# An antibody Fv against a bacterial leucine rich repeat variant

We started from an antibody Fv that lay across the helices and loops of its target, a leucine rich repeat variant from bacteria.

The target: MGKRKTPEERADEERRYAGASTASSDDEFEPFFTDPNQAIRNVAALNPDASAAVLDRFADDRFWSVRIAVAEHPSTTRETLLRLLETDPRRRGVVHHAARERLEAEGVRFDEDGGIVAE

The starting design: VH: EVQLVESGGGLVQPGGSLRLSCAASGFPISVYTIHWVRQAPGKGLEWVASISPYEGTTSYADSVKGRFTISADTSKNTAYLQMNSLRAEDTAVYYCARSLFLPDTEYLKGRGSPIRYWGQGTLVTVSS VL: DIQMTQSPSSLSASVGDRVTITCRASQSINRGLAWYQQKPGKAPKLLIYSASLLQSGVPSRFSGSRSGTDFTLTISSLQPEDFATYYCQQHYSIPLTFGQGTKVEIK

Here is the predicted structure of the unmutated complex.
């Protein structure tokens, strides 16, 4: 049946989920960058009050889903989106393509080699 | 370019079955959430079912639970809706749609994500 | 289940008018609300999500706001391409639920 969580562990996770969703200042986001639960980090990256600086830090998250959430977040800067791209075509995975989708939606053009076309 | 293309709609008698397909291109369905949303003629939008293939999780509206099954074949980049025991009230345009993947959040009653991309829809008519 | 009650069911307006559409959730959904535009024969198009965030490519005349469980979509100066049906949708919890829609018609 897999590992069953205790009621105390469930209650603690619920509190951390609630904290991630209600954080509004950069200081309130600090604990979530290192939360061991990747779903809680994901909720924090989806928080509409996450600032550009918070999202730039989540762009370094080890979980691809957190980095995709960063790519879609409206507060994420172009500079952060460019950091999510992969220059080596052989290493372009789901995060690279999510960042590219966002950049294209904002009017950035890509050539057939995956390079950005100068404006 | 993100695209979702539904197929498999048609006319079917009450009690019959249909299988809808949602062919995705421009992104891998394995890392997003895929929804089916329907719209009866002249009516509003109704969520039907969702699948998150990365975790293998599914969810269904009460109105279709036990009759409909959502599935995904990530090797074909296609989601499916198997519809059994069809009723007249299932008559609708069925849209396939994509939102972000969300890890299991049952403790918080789910953290939804908006539905950003929609297919063109496929019509299912259930009539004698 | 969370019910979304949308009003009005229809309205008539002229180009240039300020249009407001409201949506009430039957319980708290925090900011988990989206607004969609749908034209006849077309799929819905996302306008606003998380109550107030503008989707990329959507004109700035569209805005969303929240007061408790009451949500408002505002079109500051209605344009000819805005005549459509608008739906709110809570994206807070399963089952996902939509308002019944508001048809915006030319006067």
């Amino acid at each position: 049946m897999g590992k069953r969580k205790t009621p105390e562990e469930r209650a603690d996770e619920e509190r951390r989920y609630a904290g991630a969703s209600t954080a509004s200042s950069d200081d309130e986001f600090e604990p979530f960058f290192t939360d061991p639960n990747q779903a809680i980090r994901n909720v924090a990256a989806l928080n509409p009050d996450a600032s550009a600086a918070v999202l730039d830090r989540f762009a370094d998250d080890r979980f691809w889903s957190v980095r995709i959430a960063v790519a879609e977040h409206p507060s994420t800067t172009r500079e952060t989106l460019l950091r999510l791209l992969e220059t080596d075509p052989r290493r372009r995975g789901v995060v690279h393509h999510a960042a590219r989708e966002r950049l294209e939606a904002e009017g950035v053009r890509f050539d057939e080699d995956g390079g950005i076309v100068a404006e | 370019e993100v695209q979702l293309v539904e197929s498999g709609g048609g006319l079917v008698q009450p009690g019959g079955s249909l299988r809808l397909s949602c062919a995705a291109s421009g992104f891998p369905i394995s890392v997003y959430t895929i929804h089916w949303v329907r719209q009866a003629p002249g009516k509003g939008l109704e969520w039907v079912a969702s699948i998150s293939p990365y975790e293998g999780t599914t969810s269904y509206a009460d109105s279709v639970k036990g009759r409909f099954t959502i599935s995904a074949d990530t090797s074909k980049n296609t989601a499916y809706l198997q519809m059994n025991s069809l009723r007249a009230e299932d008559t609708a345009v069925y849209y396939c749609a994509r939102s972000l993947f969300l890890p299991d959040t049952e403790y918080l009653k789910g953290r939804g994500s908006p539905i950003r991309y929609w297919g063109q829809g496929t019509l299912v008519t259930v009539s004698s | 289940d969370i019910q979304m009650t949308q009003s009005p069911s229809s309205l008539s307006a002229s180009v240039g008018d300020r249009v407001t559409i409201t949506c009430r959730a039957s319980q708290s959904i925090n900011r988990g609300l989206a607004w969609y535009q749908q034209k006849p024969g077309k799929a819905p198009k996302l306008l606003i999500y998380s109550a107030s965030l503008l989707q990329s490519g959507v004109p700035s005349r569209f805005s969303g706001s929240r007061s408790g469980t009451d949500f408002t979509l505002t079109i500051s100066s209605l344009q000819p391409e805005d005549f459509a049906t608008y739906y709110c949708q809570q994206h807070y919890s399963i089952p996902l639920t939509f308002g019944q829609g508001t048809k915006v018609e030319i006067k």

Numbering runs sequentially along each chain. Binder residues carry the prefix VH or VL, and all others belong to the target.

CDR-H3 supplied much of the interface. VH F101 rested against W64 and S65, VH Y107 lay along the helix from R10 to Y17, and VH R98 and VH R116 formed salt bridges with E72. CDR-H1 and CDR-H2 gathered around W64 and V94, while VL covered P48 and P74.

Every complex here was modeled and every outcome predicted, so nothing was measured. Each variant was compared with its parent, the best design up to that point.

## CDR-H3 and the target's helices

With VH R111P in place, the binder was predicted to bind better. The arginine had rested on V43, whereas the proline met S21 in a shifted pose. VH L100 picked up I68 and VH F101 reached N42, although VH R98 lost its salt bridges. Proline restricts the backbone, so it may have steadied the loop. This variant became the parent.

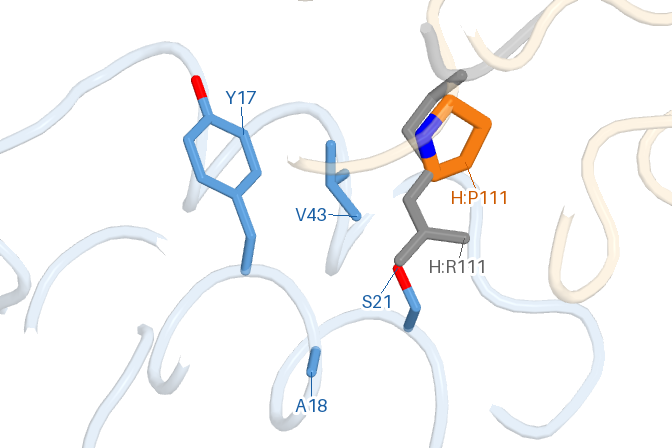
VH R111P near S21 and V43, with the old side chain gray, the new one orange and target residues blue. Throughout, dashed lines are the polar contacts of just the one model drawn; only those that persist from model to model count as bonds in the text.

The next mutation was VH R116S, and the computed outcome was a steep decline. The arginine had lain against E72 and paired with its charge; with serine, the binder could not be placed reliably. A short, neutral side chain probably could not replace that salt bridge.

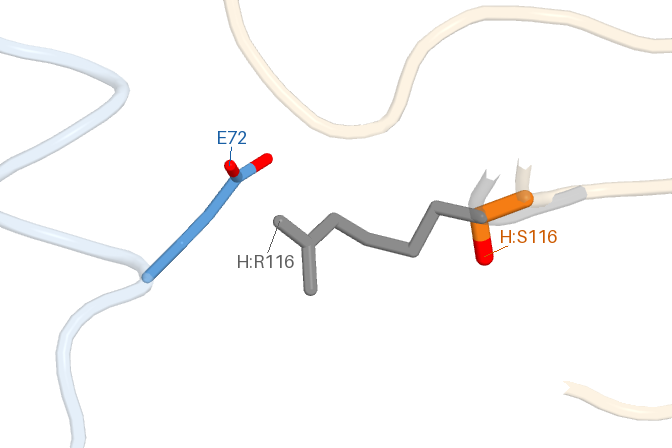
VH R116S beside E72, with the variant overlaid on the parent's pose.

According to the structural model, VH D104Q left binding about the same. Neither residue kept a lasting contact with the target, which suggests that the charge mattered little here. VH R98 recovered its salt bridges as other contacts slipped, and the parent stayed.

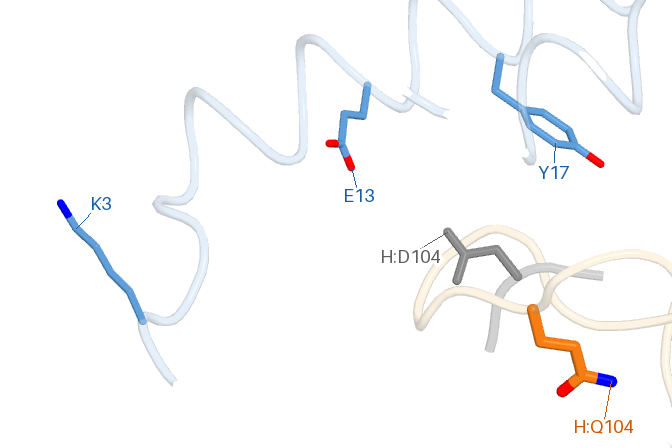
VH D104Q with K3, E13 and Y17.

The binder carrying VH K109L fell far short of the parent in predicted binding. Lysine had only grazed Y17, and leucine settled against it, so the local contact did not explain the drop. One possibility is that the positive charge had suited a helix bearing E13 and E14.

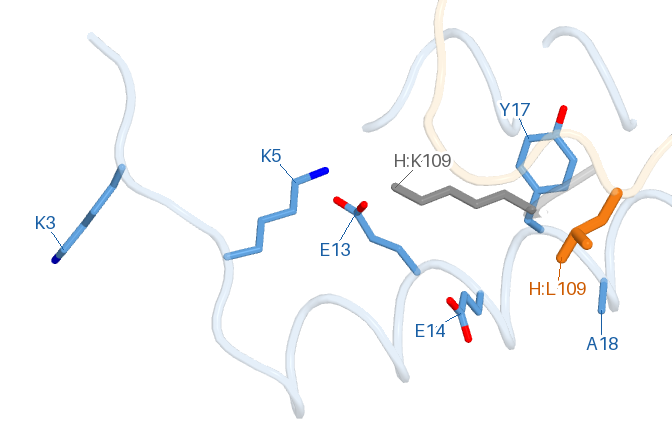
VH K109L with E13, E14 and Y17.

Under VH Y107W, modeled affinity went down. Tyrosine had leaned on R10 and E14; tryptophan kept R10 and hydrogen-bonded to E13, but gave up E14. The larger ring may have fitted less well among these long, charged side chains.

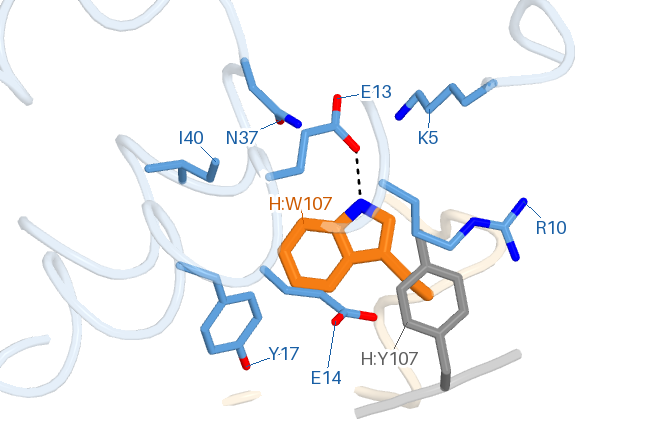
VH Y107W among R10, E13, E14 and Y17.

With VH R98P at the base of CDR-H3, the binder was expected to bind far worse. In this parent the arginine only brushed E72, and proline made no lasting contact. So small a loss hardly accounted for the result. Proline may have distorted the loop's base, or the charge may have helped from a distance.

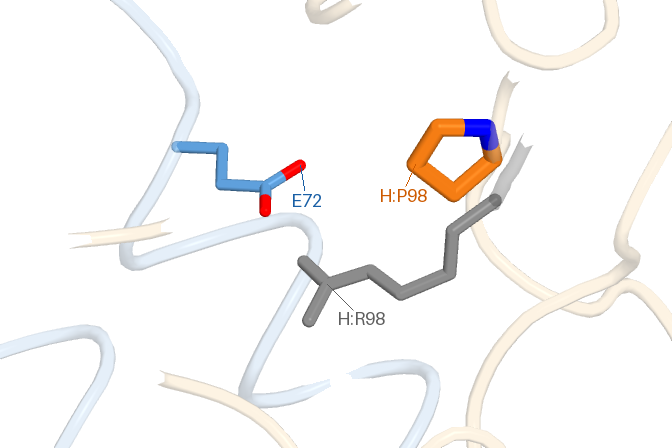
VH R98P with E72.

## CDR-L2 and the target's loop prolines

We then came to VL L53Q, for which the prediction was a large decline. Leucine had spanned P48 and P74, while glutamine held only P74. The pose moved, and CDR-H3 lost some packing too. Proline rings offer a nonpolar surface, which a polar amide probably covered poorly.

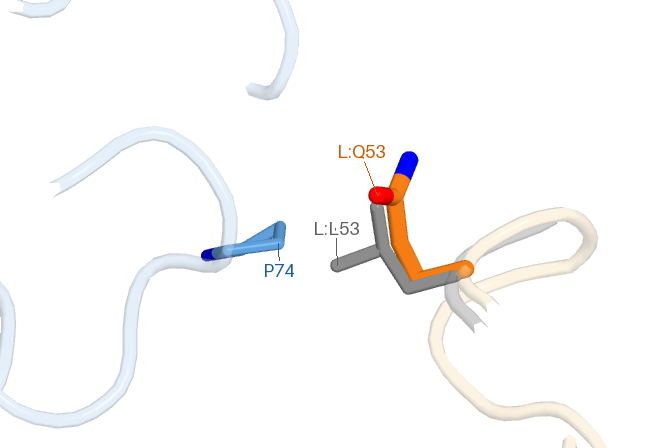
VL L53Q beside P74, with the parent overlaid on the new pose.

## The middle of CDR-H3

In the model, VH L100F sharply decreased binding. Leucine had nestled against S65, I68 and A69, and with phenylalanine no dependable complex emerged. That stretch of helix may have had too little room for a rigid aromatic ring.

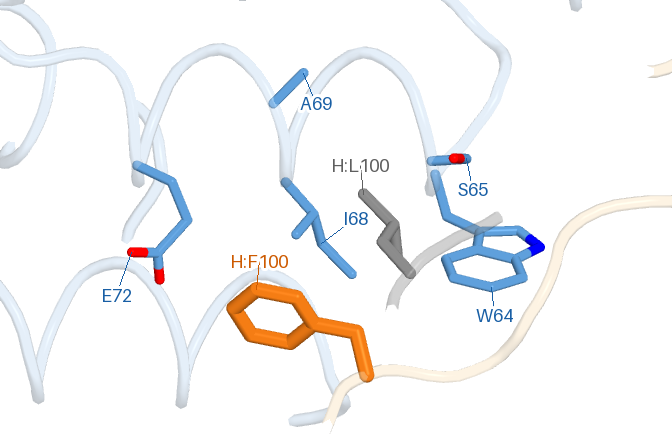
VH L100F with S65, I68, A69 and E72.

The variant carrying VH Y107V underperformed the parent in computed binding. Valine touched R10 and Y17 but, like tryptophan, lost E14. With both a larger and a smaller residue behind it, tyrosine seemed to offer a particular combination of reach and shape.

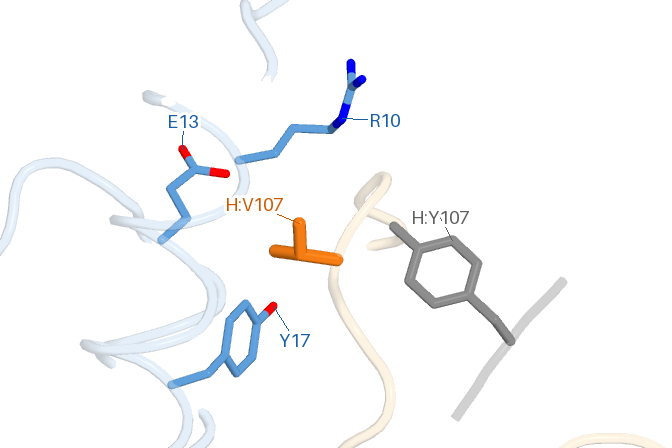
VH Y107V with R10, E13 and Y17, the parent overlaid on the new pose.

Under VH F101G, predicted affinity dropped steeply. The parent's ring had pressed against N42, and without it the binder's placement became uncertain. Glycine removes the side chain and frees the backbone, and either could have contributed.

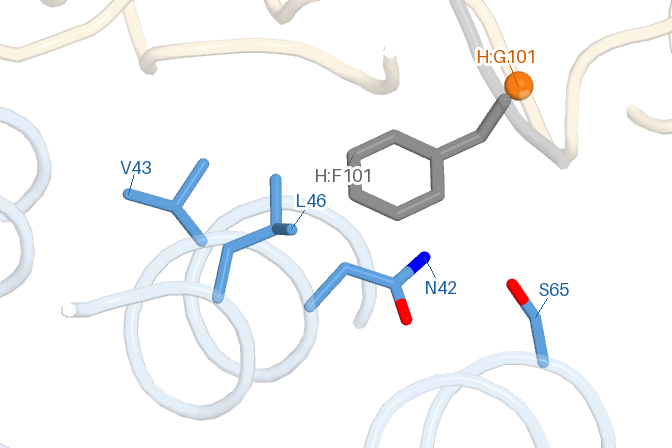
VH F101G with N42, V43, L46 and S65, the variant overlaid on the parent's pose.

With VH F101W instead, the binder was predicted to bind worse. Tryptophan exchanged N42 for A39, F63, W64 and S65, and VH R98 regained its bridge to E72. The wider contact brought no benefit, perhaps because the bulkier ring sat less comfortably between the helices.

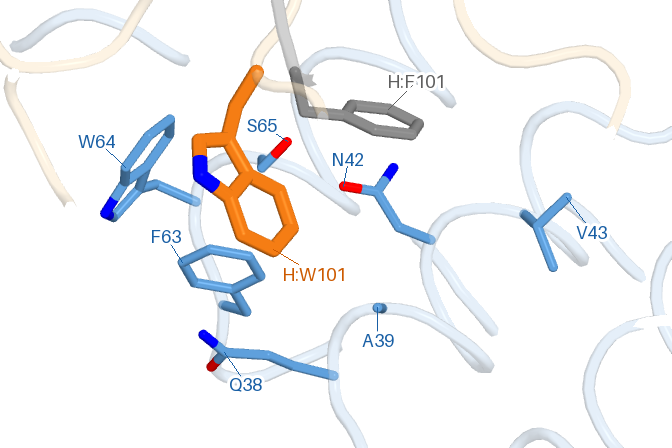
VH F101W among A39, N42, F63, W64 and S65.

## CDR-H2 and CDR-H3 around W64

The mutation VH Y54T, in CDR-H2, brought a large decline in modeled binding. Tyrosine had covered F63 and W64, whereas threonine reached only W64, and VH Y107 lost its hold on R10. This aromatic patch probably favored the broad face of another ring.

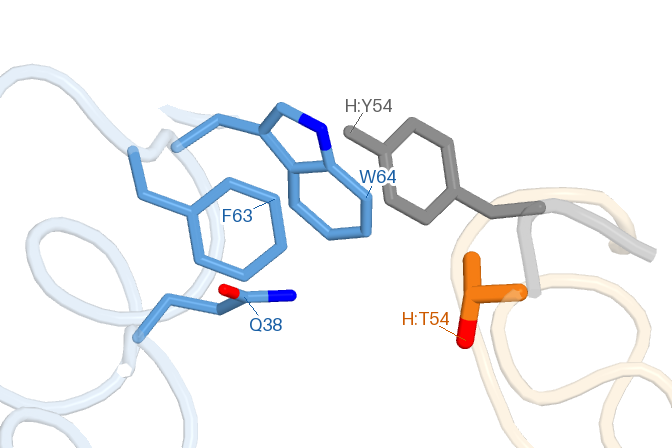
VH Y54T with Q38, F63 and W64.

Back in CDR-H3, the model indicated that VH F101L greatly decreased binding. Leucine met W64, S65 and I68 in place of N42, and the pose shifted, drawing CDR-H1 toward G93 and H97. Since tryptophan had cost less than leucine or glycine, the position appeared to prefer an aromatic ring of phenylalanine's size.

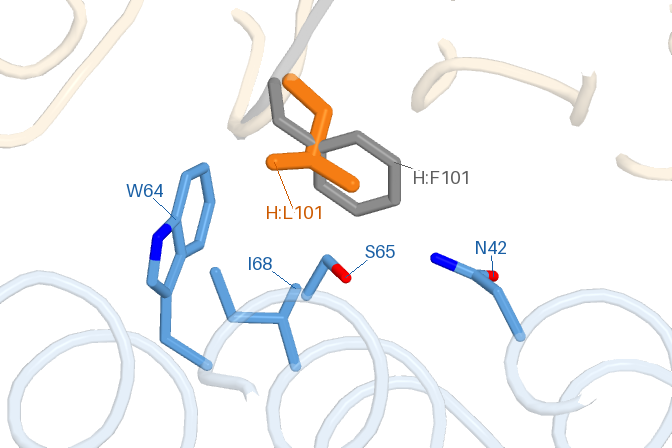
VH F101L with N42, W64, S65 and I68, the parent overlaid on the new pose.

## The flanks at P74 and V94

The binder carrying VL L53V roughly matched the parent in predicted binding. Valine kept P74 and lost P48, while the pose shifted and CDR-H3 rearranged its contacts. Glutamine had also lost P48 and fared far worse, so nonpolar character seemed to matter more than reach. The parent kept its leucine.

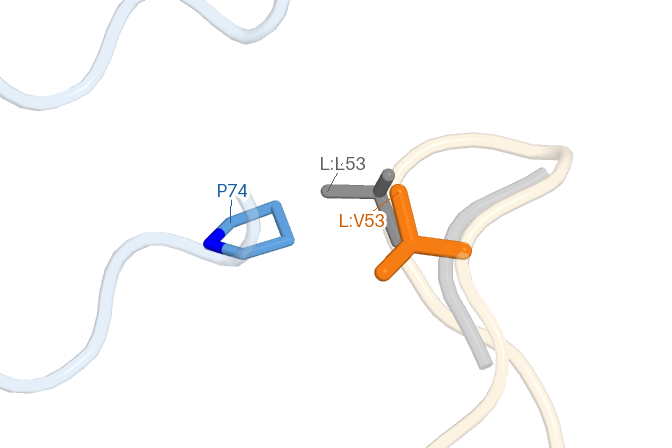
VL L53V beside P74, with the parent overlaid on the new pose.

Under VH P28Y, in CDR-H1, computed affinity went up. Proline had rested on V94 and tyrosine merely skimmed it, so direct contact did not explain the gain. Elsewhere, VH V2 met E101, VH Y32 met I68 and VH R98 bridged to E72, while other contacts went, including a hydrogen bond from VH Y117 to E101. The benefit may have come from the neighboring loops resettling. This variant, which retained VH R111P, became the parent.

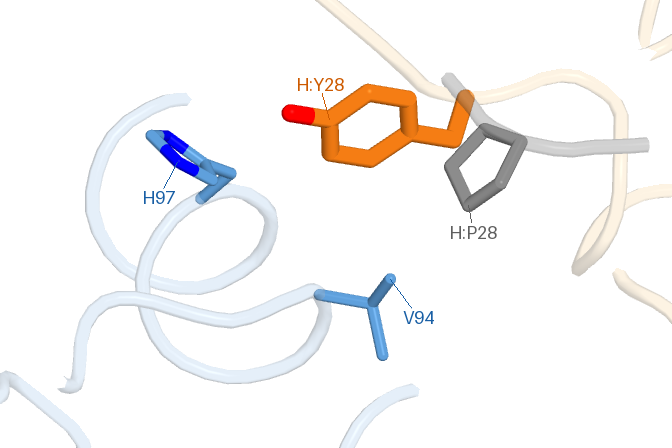
VH P28Y with V94 and H97.

## CDR-H3 at Y17 and A69

With VH G110T in place, the binder was expected to bind about as well as the new parent. Glycine had scarcely reached Y17, and threonine lay against both Y17 and S21. VH Y117 regained its hydrogen bond, but VH P111 lost the contact with V43 that it had in this parent. The gains and losses may have canceled, and the mutation was not kept.

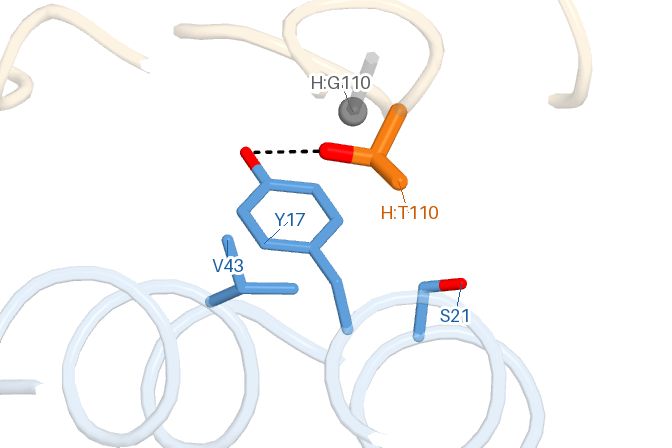
VH G110T with Y17, S21 and V43.

Another mutation was VH L100G, and the predicted outcome was a severe decline. Leucine had been lying against A69 and E72, and the glycine variant gave no trustworthy placement. Together with the phenylalanine result, this suggested a space that needed filling but had a size limit.

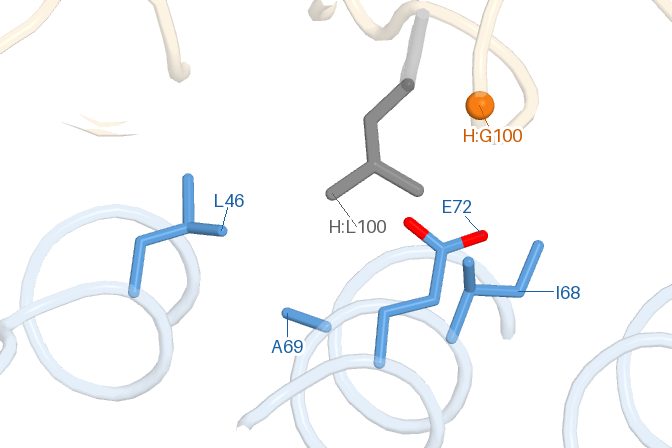
VH L100G with L46, I68, A69 and E72.

## The whole interface

The best design carried VH R111P and VH P28Y. Its interface was modeled with confidence, and it was predicted to bind far better than the starting design.

Its sequence: VH: EVQLVESGGGLVQPGGSLRLSCAASGFYISVYTIHWVRQAPGKGLEWVASISPYEGTTSYADSVKGRFTISADTSKNTAYLQMNSLRAEDTAVYYCARSLFLPDTEYLKGPGSPIRYWGQGTLVTVSS VL: DIQMTQSPSSLSASVGDRVTITCRASQSINRGLAWYQQKPGKAPKLLIYSASLLQSGVPSRFSGSRSGTDFTLTISSLQPEDFATYYCQQHYSIPLTFGQGTKVEIK

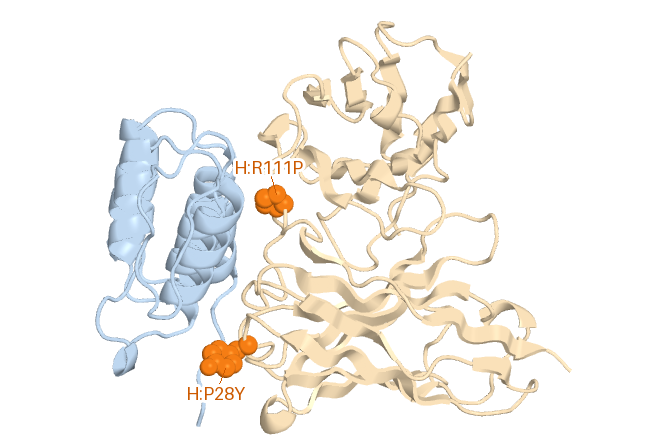
The final complex, with the target pale blue, the binder pale orange and the side chains from VH P28Y and VH R111P as orange spheres.

So what did this target want from a binder? In CDR-H3, the predictions favored a medium-sized aliphatic side chain at VH L100 against A69, phenylalanine at VH F101 beside W64 and S65, and tyrosine at VH Y107 along R10, E13 and E14. They favored the positive charges of VH R98 and VH R116 facing the acidic patch of E72 and E101. Around that core, they preferred a ring at VH Y54 against W64 and a nonpolar residue at VL L53 over P74. VH P111 and VH Y28 each helped, possibly through loop shape.

The predictions argued against shrinking or enlarging the central packing residues, putting a polar amide at VL L53, or giving up VH R98, VH K109 or VH R116. They also gave little support to adding contacts for their own sake, since a side chain that touched more of the target often fared no better.